Client: The target is an MBL fold metallo-hydrolase from Clostridium: MKIKWLGHSCFILESDTKTTIITDPYEPSIGIHRMDYASDICTISHNHFDHNFKDELNKNCIIIDTPIEYKYEDLKIKGFKSYHDKLNGLKRGNNIIFKFNIDGFNVCHLGDLGHLLPKNFIYNLGPIDVLLVPIGGNYTLNGKEAATLCKNLNSHIVIPMHFGLNNIKIKLDGLEDFLIHMDKNLEIGSNIITLENNIKNYNNMVYILNMI

The starting design is a 67-residue minibinder: QSITEQAIDLARQFAADHPGARDEAEALIEEFQELLAAEQRGGDPEADQARLMELYDEFEEIVNRYQ

Where do they meet?

Consultant: Mostly at a target loop carrying K86, L87, N88, L90 and K91. The binder faces it with L10 from helix 1 and Y56, D57, F59, E60, V63 and N64 from helix 3, while its terminal Q67 reaches target L116 and E145. All structures and outcomes here are computed, not measured.

Client: In the first step, binder L10 rests against target L87 and N88. Does L10H weaken binding?

Consultant: Yes, it is predicted to be far weaker, so L10 stays. No reliable binding arrangement emerges. Polar histidine is probably a poor partner for the greasy L87.

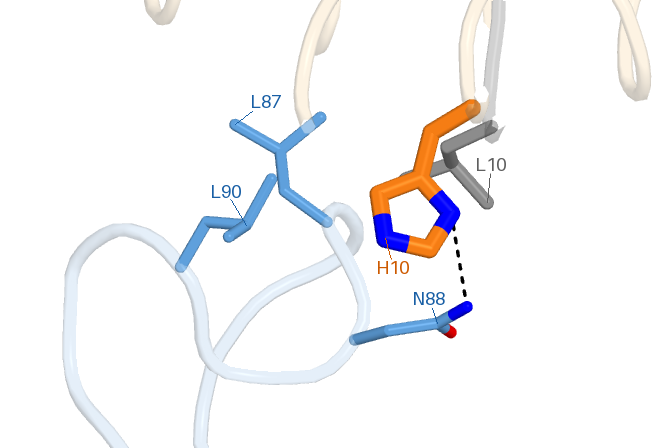
L10H beside target L87, N88 and L90, with the old side chain gray, the new one orange and target residues blue. The close-ups each come from a single predicted structure, whose polar contacts are dashed; the text counts only contacts that most of the models share.

Client: Binder Y56 lies against target L87, L90 and K91. What happens with Y56F?

Consultant: Predicted binding improves greatly, making this the best design so far. Phenylalanine keeps those contacts, and binder E60 gains a hydrogen bond to the target's K86 backbone. Removing the hydroxyl may let the ring settle better among the leucines and the lysine's hydrocarbon stem.

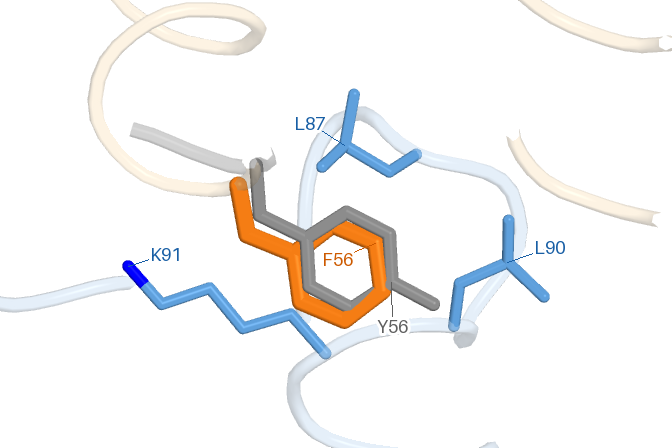
Y56F with target L87, L90 and K91.

Client: Carrying F56 forward, what is the verdict on Q6W, where the helix 1 glutamine touches target L90?

Consultant: Detrimental, by prediction. Tryptophan still touches L90, but E60 loses its backbone hydrogen bond. The bulky ring may nudge the binder out of position.

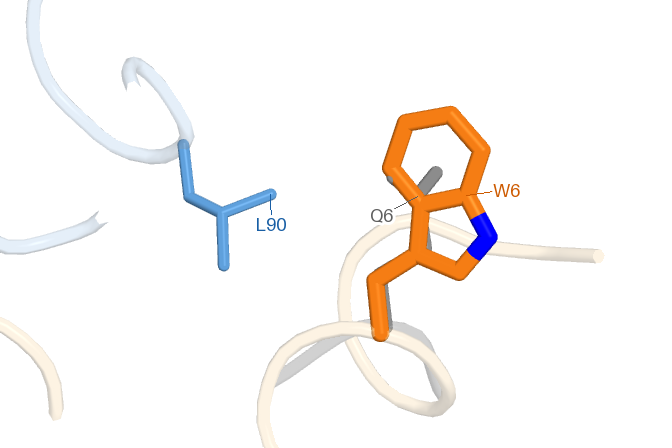
Q6W next to target L90.

Client: Besides that hydrogen bond, binder E60 contacts target L87 and forms a salt bridge with K91. Does E60D make a weaker binder?

Consultant: Yes, a much weaker one is expected. Aspartate retains only the salt bridge. It has the same charge but is a carbon shorter, probably too short to reach the other partners as well.

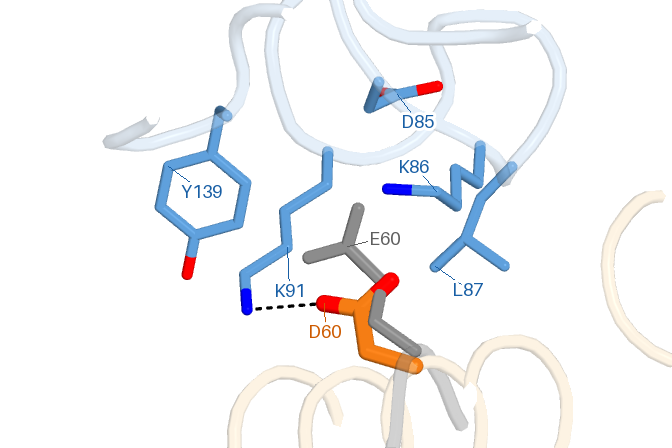
E60D among target D85, K86, L87, K91 and Y139.

Client: Back at binder Q6, beside target L90, how does binding respond to Q6F?

Consultant: It is predicted to deteriorate. The L90 contact remains, and this time so does E60's hydrogen bond, so the contacts don't explain the drop. Neither aromatic replacement is kept.

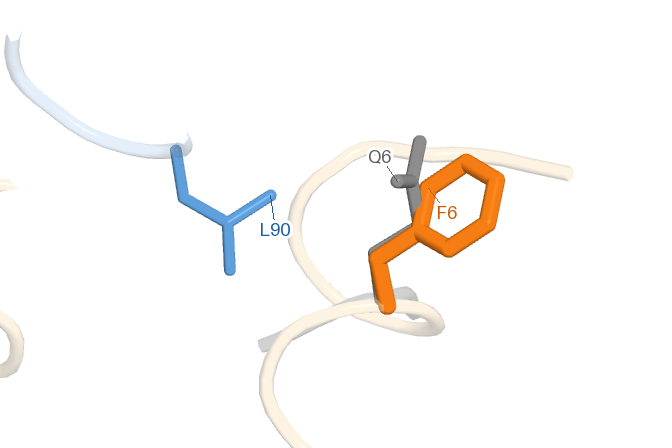
Q6F next to target L90.

Client: Binder F59, on helix 3, presses against target L87. Verdict on F59Y?

Consultant: Strongly detrimental in the predictions. Tyrosine still meets L87, and binder I3 now touches target L90, but E60's bond to the K86 backbone goes. Accommodating a hydroxyl may shift the interface.

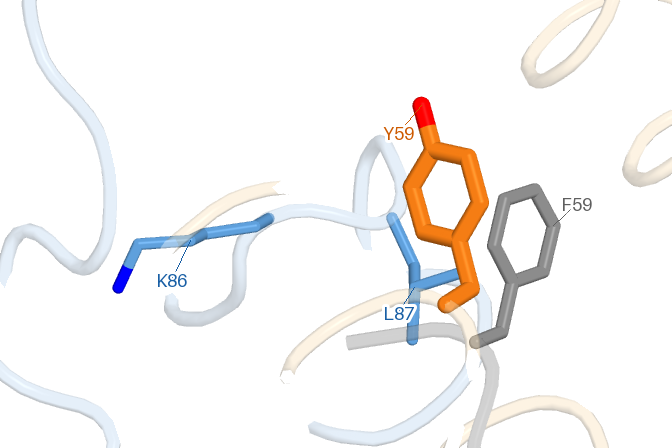
F59Y with target K86 and L87.

Client: In the best design so far, binder L10 leans on target L87. Does L10S weaken binding?

Consultant: Yes, modelled binding is far weaker. Serine only grazes target L90. Together with the histidine result, this suggests the position needs a sizeable nonpolar side chain against L87.

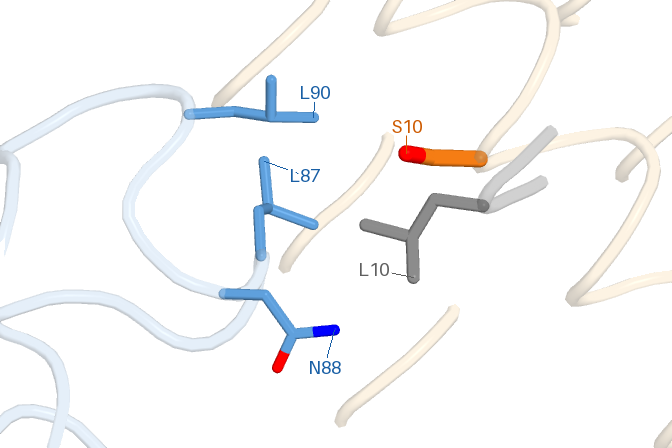
L10S near target L87, N88 and L90.

Client: Binder N64, late in helix 3, sits against target K86. What happens with N64T?

Consultant: Predicted binding improves, and T64 joins F56 in the best design so far. Threonine only brushes target K86 and E145, so the contacts offer no clear reason for the gain.

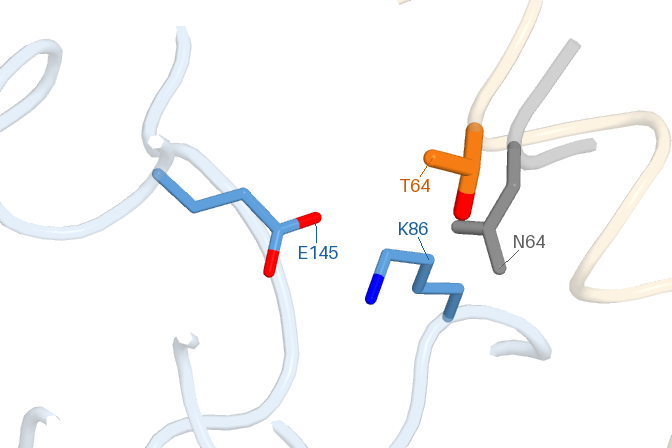
N64T with target K86 and E145.

Client: In that design, binder E60 touches target K86 and L87, bonds to the K86 backbone and pairs with K91. Verdict on E60M?

Consultant: Predicted to be severely detrimental, with no dependable placement of the binder. Methionine has the length, but it lacks the carboxylate whose polar contacts probably help anchor helix 3.

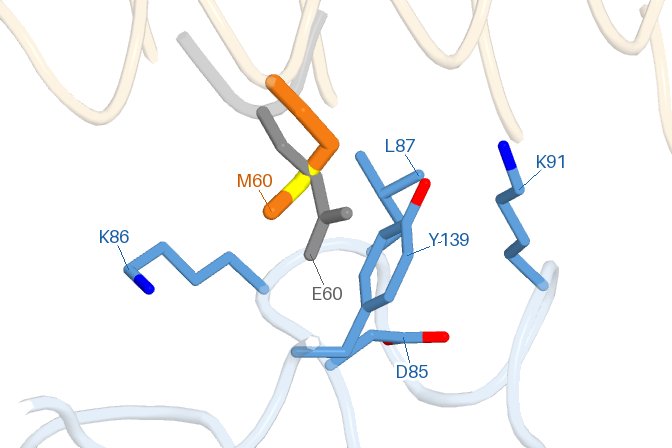
E60M among target D85, K86, L87, K91 and Y139.

Client: Does E60F, replacing the same link to K86, L87 and K91, give a weaker binder?

Consultant: Yes, far weaker as computed. The ring lies against target K86 and Y139, binder D57 gains a hydrogen bond to Y139, and Q67 packs against target E145. These additions apparently cannot make up for glutamate's hold on the loop.

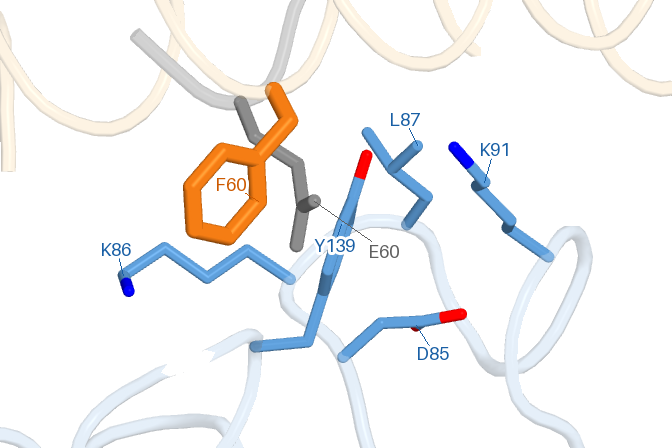
E60F among target D85, K86, L87, K91 and Y139.

Client: Binder F56 nestles against target L87, L90 and K91. What does F56M do to binding?

Consultant: It is expected to deteriorate. Methionine reaches the same residues, but a flexible chain probably covers them less well than a flat, rigid ring.

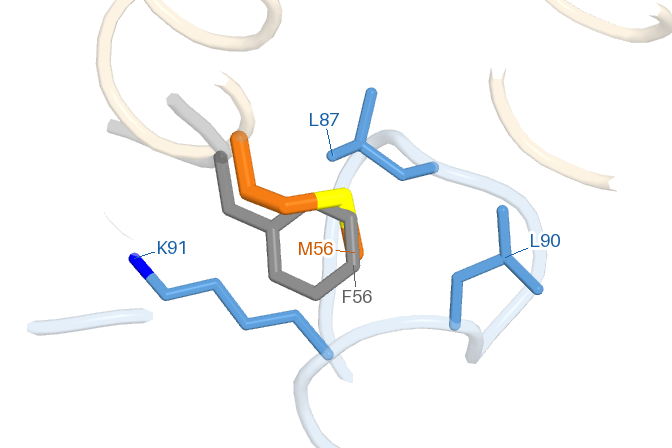
F56M with target L87, L90 and K91.

Client: And the verdict on E60A, which trims the side chain engaging target K86, L87 and K91?

Consultant: Detrimental, the predictions say. Alanine touches only target Y139, to which binder D57 gains a hydrogen bond. Losing glutamate's interactions is the likely cost. The drop is smaller than with the other replacements, perhaps because a small residue is easier to accommodate than a mismatched one.

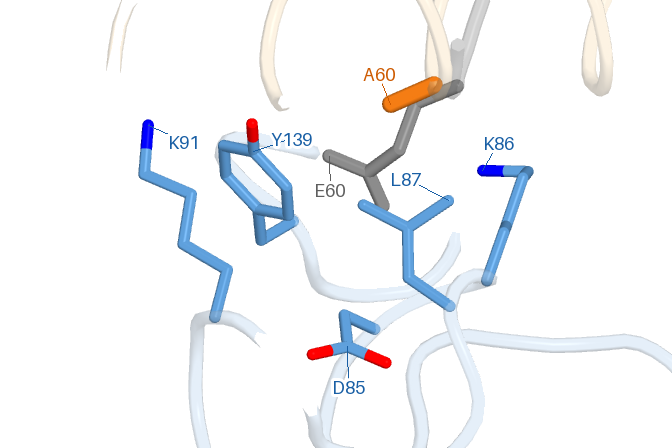
E60A among target D85, K86, L87, K91 and Y139.

Client: Does F56V, in place of the ring spanning target L87, L90 and K91, weaken binding?

Consultant: Yes, predicted binding falls sharply. Valine keeps only K91, although binder I3 picks up target L90 and T64 settles against K86. It seems too short to reach the leucines, so being hydrophobic is not enough.

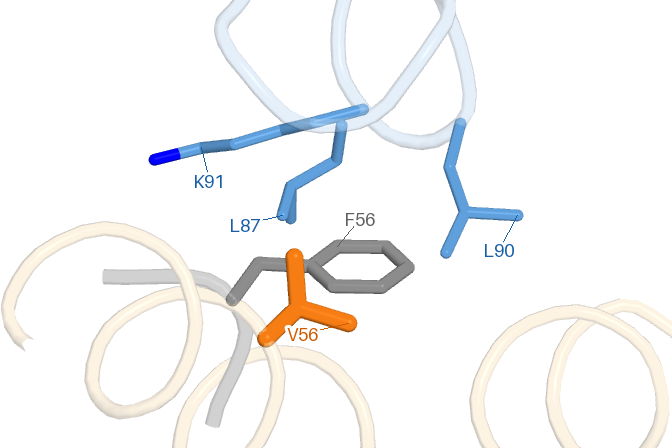
F56V with target L87, L90 and K91.

Client: What happens when F56D swaps that ring on L87, L90 and K91 for an acid?

Consultant: Computed binding deteriorates greatly. The binder docks differently, with aspartate against target P118 and K119, making a salt bridge to K119 and a hydrogen bond to its backbone. A charge probably suits the leucine patch too poorly to preserve the original arrangement.

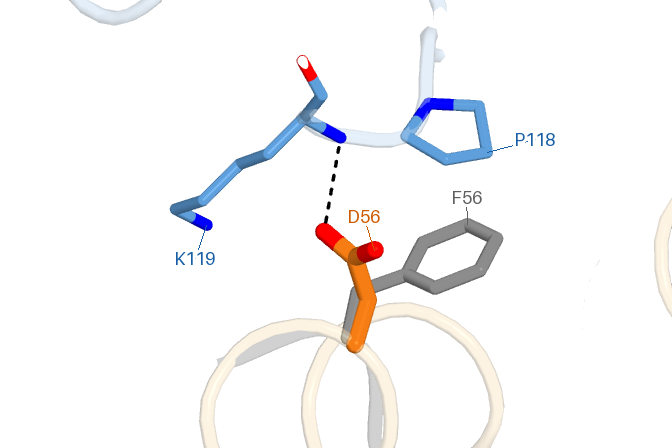
F56D near target P118 and K119, with the old binder laid onto the new pose.

Client: Binder F59 still rests on target L87. Verdict on F59Y in this step, with T64 present?

Consultant: Again predicted to be detrimental, though less severely. Tyrosine keeps L87, binder I3 gains target L90, and D57 bonds to target Y139. However, E60 loses its L87 contact and K91 salt bridge and sits near the like-charged target D85. In both settings, the hydroxyl seems to unsettle the neighbouring glutamate.

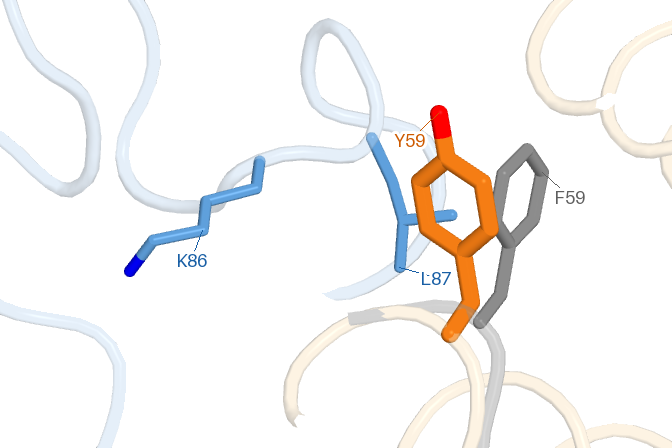
F59Y with target K86 and L87.

Client: Which design comes out best overall?

Consultant: The one carrying Y56F and N64T, which has a confidently modelled interface and is predicted to bind far better than the start: QSITEQAIDLARQFAADHPGARDEAEALIEEFQELLAAEQRGGDPEADQARLMELFDEFEEIVTRYQ

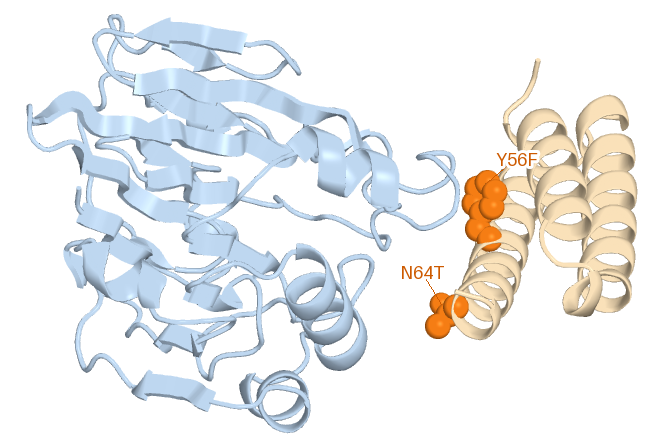
The final complex, with the target pale blue, the binder pale orange and the side chains from Y56F and N64T as orange spheres.

Client: So what does this target want from a binder?

Consultant: The predictions favor nonpolar cover for target L87 and L90, supplied by leucine at binder position 10 and phenylalanines at 56 and 59. Beside these they favor glutamate at 60, which has the charge and reach to engage both target K91 and the K86 backbone. At the edges, threonine beats asparagine at 64, and glutamine beats the aromatics tried at 6. Binder M53 and D57 also meet K91, V63 meets K86, and Q67 meets L116 and E145, though no edit tests them.

The predictions argue against polar residues at 10, ring hydroxyls at 56 or 59, a short, flexible or acidic side chain at 56, and shortening or neutralizing the glutamate at 60.